The starting design is a 77-residue minibinder that lays its N-terminal loop and first helix against a DUF192 domain-containing protein from unclassified Candidatus Aminicenantes. All structures and binding effects described here are computed predictions, not measurements.

Target: MKKRIVVLLILLTLGCTGQAGKDRFIKVYFPDGFSATAELAVSDEERAQGLMFREEIKEDQAMLFIFEEEDIHSFWMKNMRIAIDILWLDRQRRVVHIENEVPPCAKDPCPSYVPAAAAAFVLELRAGFAKKHGLRPYDRIEFVLPDLNESQNP

Starting design: QYMTLDDLVDALYSYYKIAMETESEEEAEELMERFKQESRKVLRRDDAREVFDRFEELHGDDPGAKEEFREVKEEVQ

Structure prediction before any mutation:
């Protein structure tokens, strides 16, 4: 009889903890005290899609890309409709590379953007954000990752 | 957004493809030089073999692109 109760309890929790990434948001805090709500890109598919086709990004909105490996992660602006800033962060969440006001790329060929150092995270932000908020290399960006078993491959 | 291996390979191929499609001889030469420059950048990396193999897998049925990419690989070795 207790087996049905356990199954029922599992079913009651399934709808609240679905797939991460697309609907997951965390707060990200910048050195000047500003905060943004970051949408997570964790899977290969989510990271490849990024902000494609988005019509706008507000100053308090971001996308945080989470990688399993700290490595040289190249980015591009294919199928973007808006310009953005791109920040690469190392595993200690320090800025290692900034691309400011990166223009959208509507059709091939699209340039690649290669960070100066290995990164474990990338932030995509509204164009002009980094200059407005005085962001520099080695600034620490603060955030708490959700469920570690689902947000990355440890 | 992030470039997968396939995205990187397709991005390289797009320089070549557009160069072959443009009617301007000057523009075609510029795009071919850009294809070679971008290819050299990639083929000097530690993962150059993986990029080369994937380019052959995805675009190896374009004999012109295959030849040009191989020539760049031989140049940087």
């Amino acid at each position: 009889m207790k087996k049905r109760i356990v199954v029922l309890l599992i079913l009651l929790t399934l709808g609240c903890t679905g797939q991460a990434g697309k609907d997951r948001f965390i707060k990200v805090y910048f050195p000047d005290g500003f905060s943004a709500t970051a949408e997570l890109a964790v899977s290969d598919e989510e990271r490849a899609q990024g902000l494609m086709f988005r019509e706008e990004i507000k100053e308090d909105q971001a996308m945080l890309f989470i990688f399993e490996e700290e490595d040289i992660h190249s980015f591009w602006m294919k199928n973007m409709r808006i310009a953005i800033d791109i920040l690469w962060l190392d595993r200690q969440r320090r800025v290692v590379h900034i691309e400011n006001e990166v223009p959208p790329c509507a059709k091939d060929p699209c340039p690649s953007y290669v960070p100066a150092a290995a990164a474990a995270f990338v932030l995509e932000l509204r164009a002009g954000f980094a200059k407005k908020h005085g962001l520099r290399p080695y600034d620490r960006i603060e955030f708490v990752l959700p469920d570690l078993n689902e947000s990355q491959n440890p | 957004q992030y470039m997968t291996l396939d995205d990187l390979v397709d991005a390289l191929y797009s320089y070549y493809k557009i160069a072959m499609e443009t009617e301007s001889e000057e523009e075609a030469e510029e795009l071919m030089e850009r294809f070679k420059q971008e290819s050299r950048k990639v083929l000097r990396r530690d993962d150059a073999r993986e990029v080369f193999d994937r380019f052959e897998e995805l675009h190896g049925d374009d004999p012109g692109a295959k030849e040009e990419f191989r020539e760049v690989k031989e140049e940087v070795q």

The binder's Q1, Y2 and M3 form backbone-to-backbone hydrogen bonds with the target's W76, R47 and S74, respectively. Along helix 1, binder D7 and A11 rest against target W76, while binder Y15 and I18 meet the target loop around P109. Each design is made from, and compared with, the current lead, which is initially this sequence.

## Histidine at position 3

What does M3->H do in the binder's N-terminal loop?

Result: Predicted affinity holds about level, and M3 stays. Histidine keeps the backbone bond to target S74 and methionine's contacts with S74, F75, W76 and S112. It adds a hydrogen bond to S112, without evident benefit.

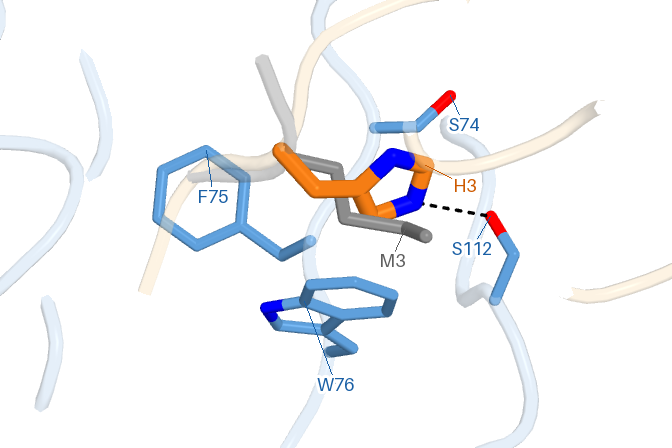
M3->H, with the old side chain in gray, the new one in orange, and target S74, F75, W76 and S112 in blue. The close-ups each come from a single predicted structure, whose polar contacts are dashed; the text goes by what most predictions agree on, which may be fewer bonds.

## Serine at position 3

How does the binder fare with M3->S?

Result: It is expected to be a weaker binder. Its placement on the target is uncertain, but serine may be too short to cover the target's F75 and W76 as methionine does.

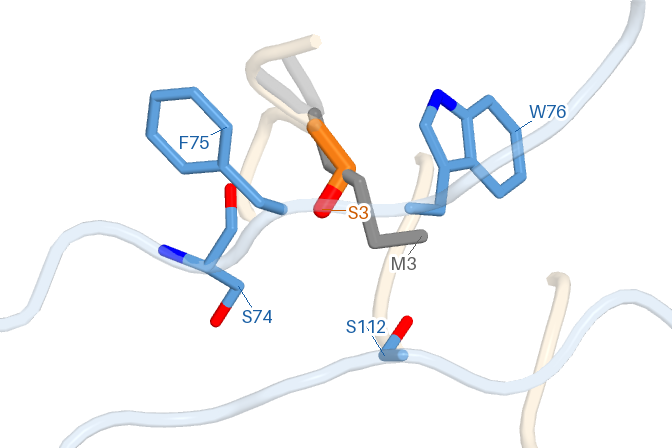
M3->S beside target S74, F75, W76 and S112.

## Tryptophan at position 18

What follows from I18->W in the binder's helix 1?

Result: The design is about equal by the score, so I18 remains. Both side chains touch target D108 and P109, and the larger ring gains no further steady partner.

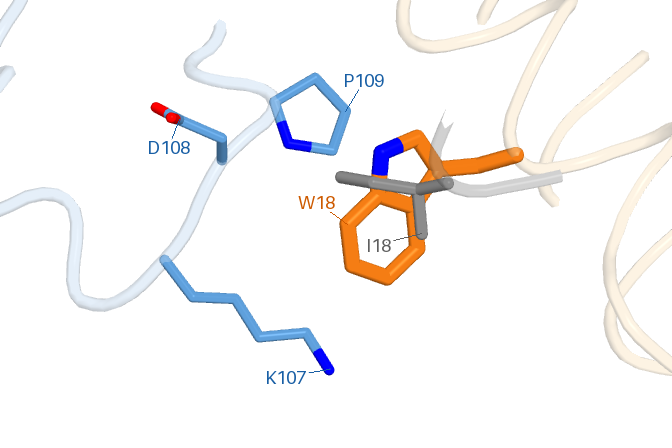
I18->W with target K107, D108 and P109.

## Leucine at position 3

Back in the binder's N-terminal loop, what is the effect of M3->L?

Result: Predicted affinity falls. Leucine is hydrophobic and close to methionine in size, so its fork may fit poorly near target F75 and W76. The modelled pose is too unreliable to confirm this.

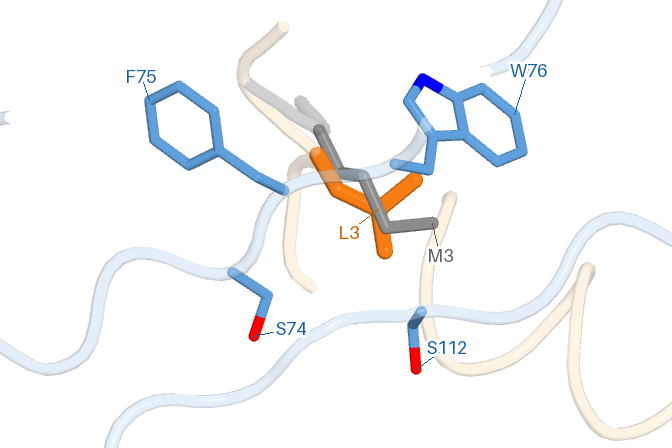
M3->L near target S74, F75, W76 and S112.

## Isoleucine at position 3

How does the binder mutation M3->I compare with the current lead?

Result: It is inferior by the score, and its contacts cannot be assigned with confidence. Isoleucine branches next to the main chain, which could disturb the backbone bond that M3 makes with target S74.

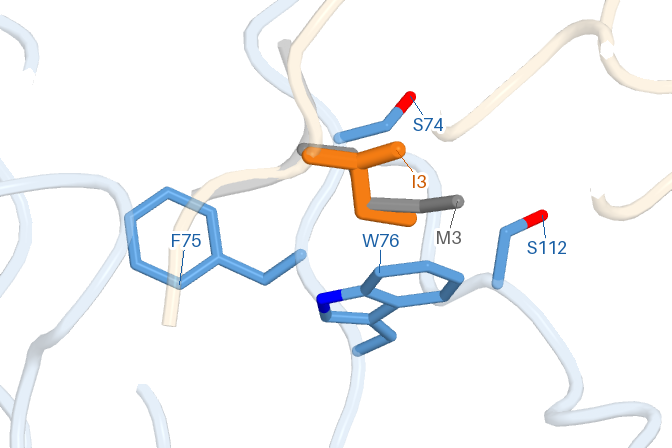
M3->I alongside target S74, F75, W76 and S112.

## Valine at position 3

What happens to the binder with M3->V?

Result: The mutation is predicted to destabilize the complex. No dependable pose emerges, though valine branches like isoleucine and is shorter, so it plausibly cannot span the target surface that methionine covers.

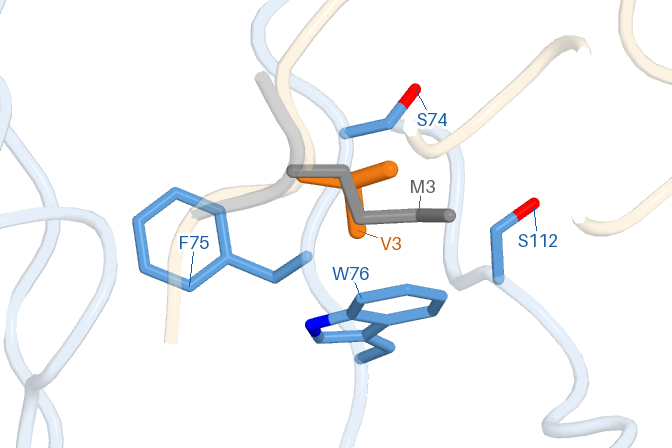
M3->V with target S74, F75, W76 and S112.

## Tryptophan at position 7

What does D7->W do in the binder's helix 1?

Result: A weaker binder is expected. D7 lies against target W76, beside which the N-terminal loop also docks. A bulky indole might crowd that arrangement, but where it would sit is unclear.

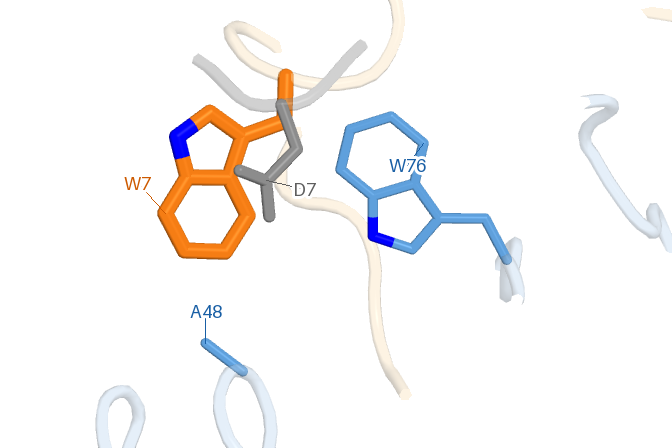
D7->W with target A48 and W76.

## Glutamine at position 38

How does the design respond to E38->Q in the binder's helix 2?

Result: Predicted affinity is essentially unchanged, and E38 is retained. Glutamate only grazes target S112, whereas the neutral amide hydrogen-bonds to it. Such a bond may do little more than replace one with water.

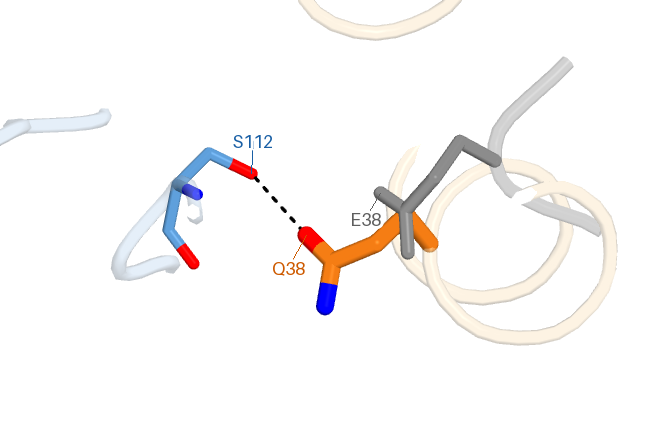
E38->Q next to target S112.

## Arginine at position 3

What comes of M3->R in the binder's N-terminal loop?

Result: Predicted affinity drops. The model cannot place this design reliably. Arginine is long and flexible like methionine, but shielding its charge from water beside target F75 and W76 may be costly.

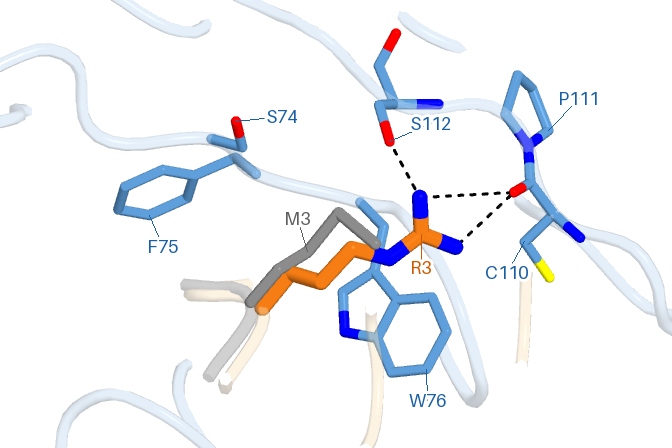
M3->R among target S74, F75, W76, C110, P111 and S112.

## Methionine at position 15

How does Y15->M in the binder's helix 1 turn out?

Result: By the score, the design is inferior. Both residues touch target P109, so the partners alone do not explain it. Aromatic rings often stack well against proline, an interaction methionine may not match.

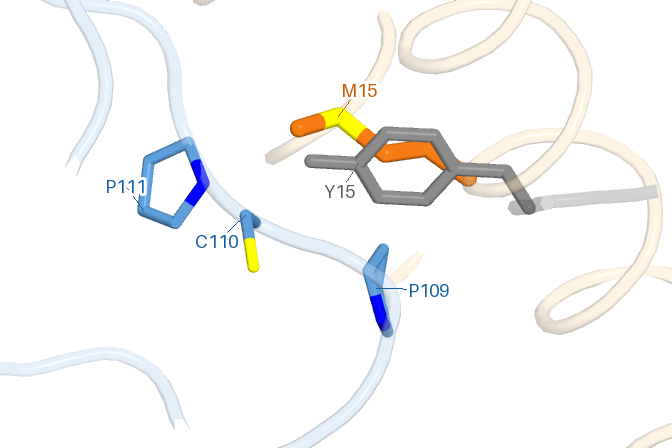
Y15->M with target P109, C110 and P111.

## Phenylalanine at position 3

What is the effect of M3->F in the binder's N-terminal loop?

Result: It is predicted to destabilize the complex greatly. With no trustworthy pose, the cause is conjecture: a rigid benzene ring may not fit where methionine bends among target S74, F75, W76 and S112.

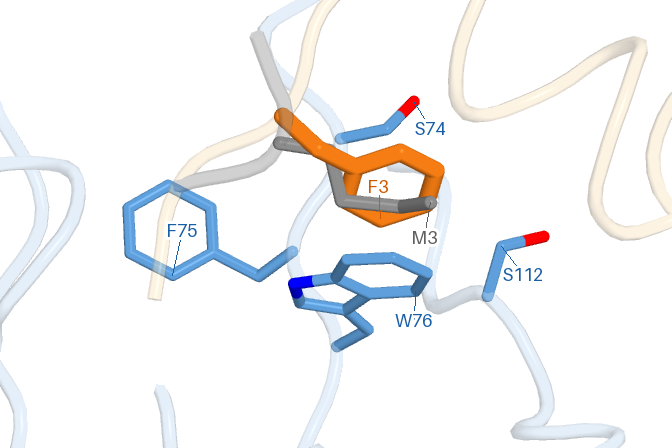
M3->F beside target S74, F75, W76 and S112.

## Leucine at position 2

What happens with Y2->L in the same binder loop?

Result: Predicted affinity rises, and this design becomes the current lead. Like tyrosine, leucine bonds through its backbone to target R47 and nestles against R47, F67, H73 and F75. The unchanged partners leave the gain unexplained, though a compact nonpolar side chain may fit this aromatic patch more easily.

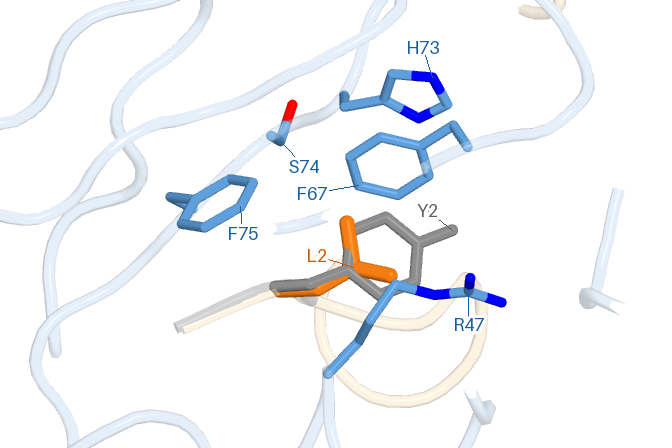
Y2->L with target R47, F67, H73, S74 and F75.

## Phenylalanine at position 3, beside L2

With L2 now in the binder, what does M3->F do?

Result: The design is expected to be a far weaker binder than the current lead, so M3 stays. Methionine's contacts around target F75 and W76 again give way to an uncertain pose. The repeat suggests that the difficulty lies with phenylalanine itself rather than with a neighboring tyrosine.

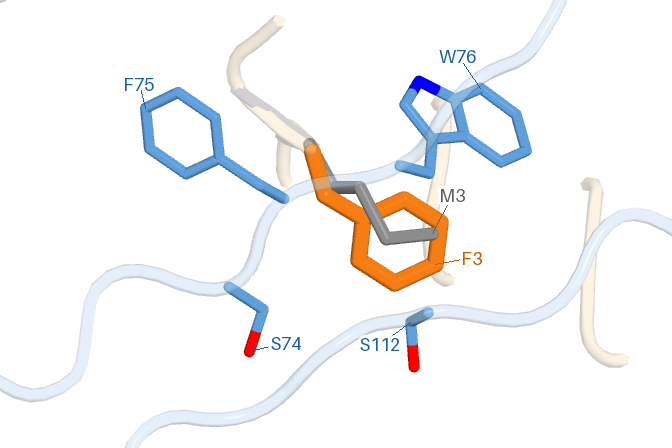
M3->F near target S74, F75, W76 and S112.

## Isoleucine at position 8

How does L8->I in the binder's helix 1 affect the design?

Result: It is predicted to stabilize the complex, and I8 joins L2 in the current lead. Leucine only brushes target S74 and S112, while isoleucine settles against S74. The two are isomers, so the benefit probably comes from shape, with the relocated branch meeting the target more closely.

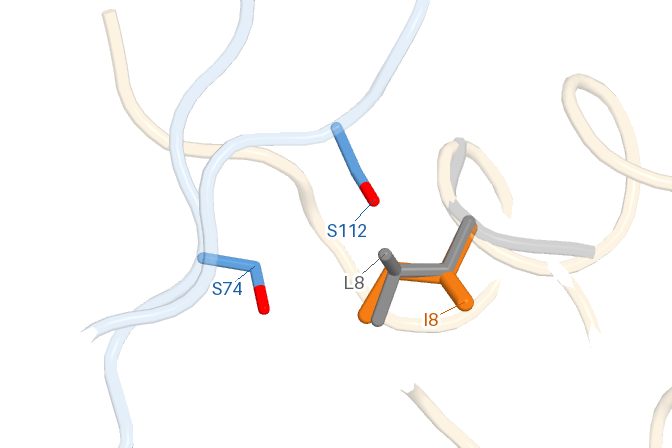
L8->I with target S74 and S112.

## Glycine at position 14

What follows from S14->G, further along that binder helix?

Result: Predicted affinity stays about the same, and S14 is kept. Serine lightly touches target D108 and P109, and glycine skims only P109. Binder Y15 gains a hydrogen bond to the P109 backbone, while binder A11 and I18 lose contact with target W76 and D108, respectively. These shifts may cancel.

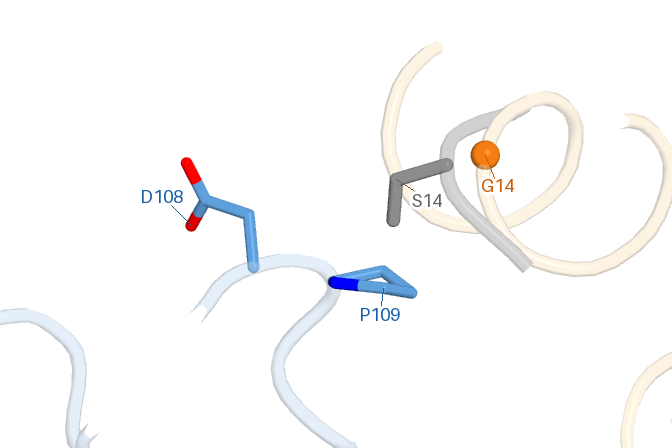
S14->G beside target D108 and P109.

## Isoleucine at position 15

How does the binder fare with Y15->I in helix 1?

Result: It is inferior by the score, so Y15 remains. In the current lead, tyrosine reaches target P109 and C110, but isoleucine meets only P109. Binder A11 also parts from target W76, and binder I18 from target D108. A new hydrogen bond from binder R34 to the P109 backbone apparently fails to compensate.

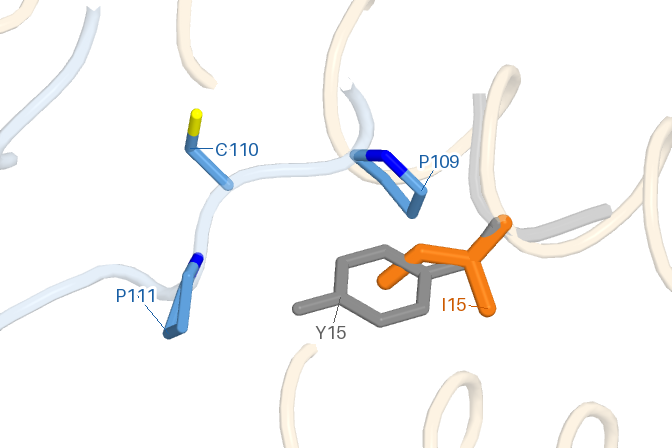
Y15->I with target P109, C110 and P111.

## Leucine at position 46

What does D46->L do in the loop after the binder's helix 2?

Result: A stronger binder is expected, and the design becomes the current lead. Aspartate has no lasting contact with the target, whereas leucine lies against its I72 and V114, hydrophobic residues that likely suit a nonpolar partner better than a carboxylate.

Nearby, binder R45 gives up its contact with target I72 and its hydrogen bond to S74, and bonds to the V114 backbone instead. Binder E38 loses a hydrogen bond to the side chain of target S112. The predicted gain may reflect this whole rearrangement.

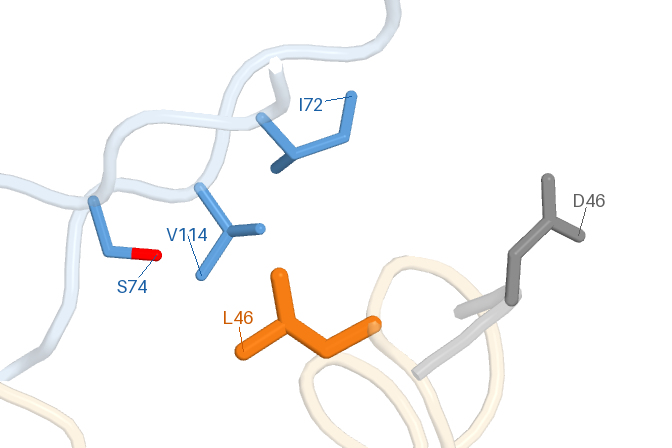
D46->L, with the old binder laid onto the new pose, near target I72, S74 and V114.

## The final design

The best design of the series combines Y2->L, L8->I and D46->L. It is far superior to the start by the score, and its interface is predicted with confidence.

Final design: QLMTLDDIVDALYSYYKIAMETESEEEAEELMERFKQESRKVLRRLDAREVFDRFEELHGDDPGAKEEFREVKEEVQ

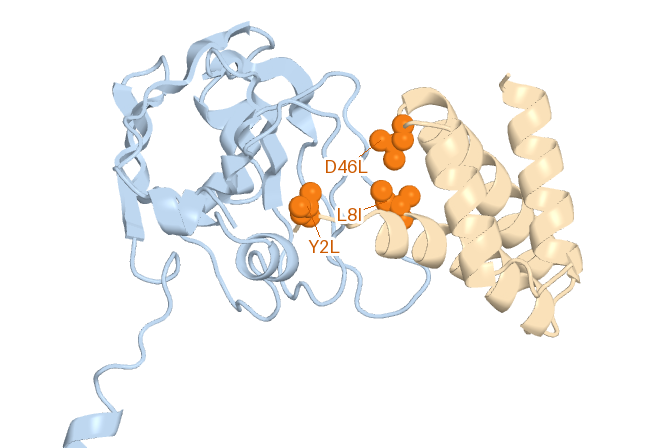
The whole final complex, with the target in pale blue, the binder in pale orange, and side chains that differ from the start as orange spheres.

## What does this target want from a binder?

The predictions favor an N-terminal loop whose backbone hydrogen-bonds to target W76, R47 and S74. Binder Q1 also bonds to target K78 and E124, though it is never varied. At binder position 2, leucine is preferred to tyrosine against target F67, H73 and F75. Position 3 favors slender, flexible methionine, matched only by histidine among the replacements tried.

In the binder's helix 1, they favor D7 over tryptophan beside target W76, isoleucine at position 8 against target S74, and tyrosine at position 15 against target P109 and C110. Further on, binder E38, K41 and R45 bond to the target backbone at S112 or V114, and hydrophobic leucine at position 46 covers target I72 and V114.

On these predictions, the binder residues to avoid are serine, arginine, branched aliphatics and especially phenylalanine at position 3, tryptophan at 7, and methionine or isoleucine at 15. Extra bulk at 18, glycine at 14 or an added hydrogen bond to target S112 makes little difference to predicted affinity.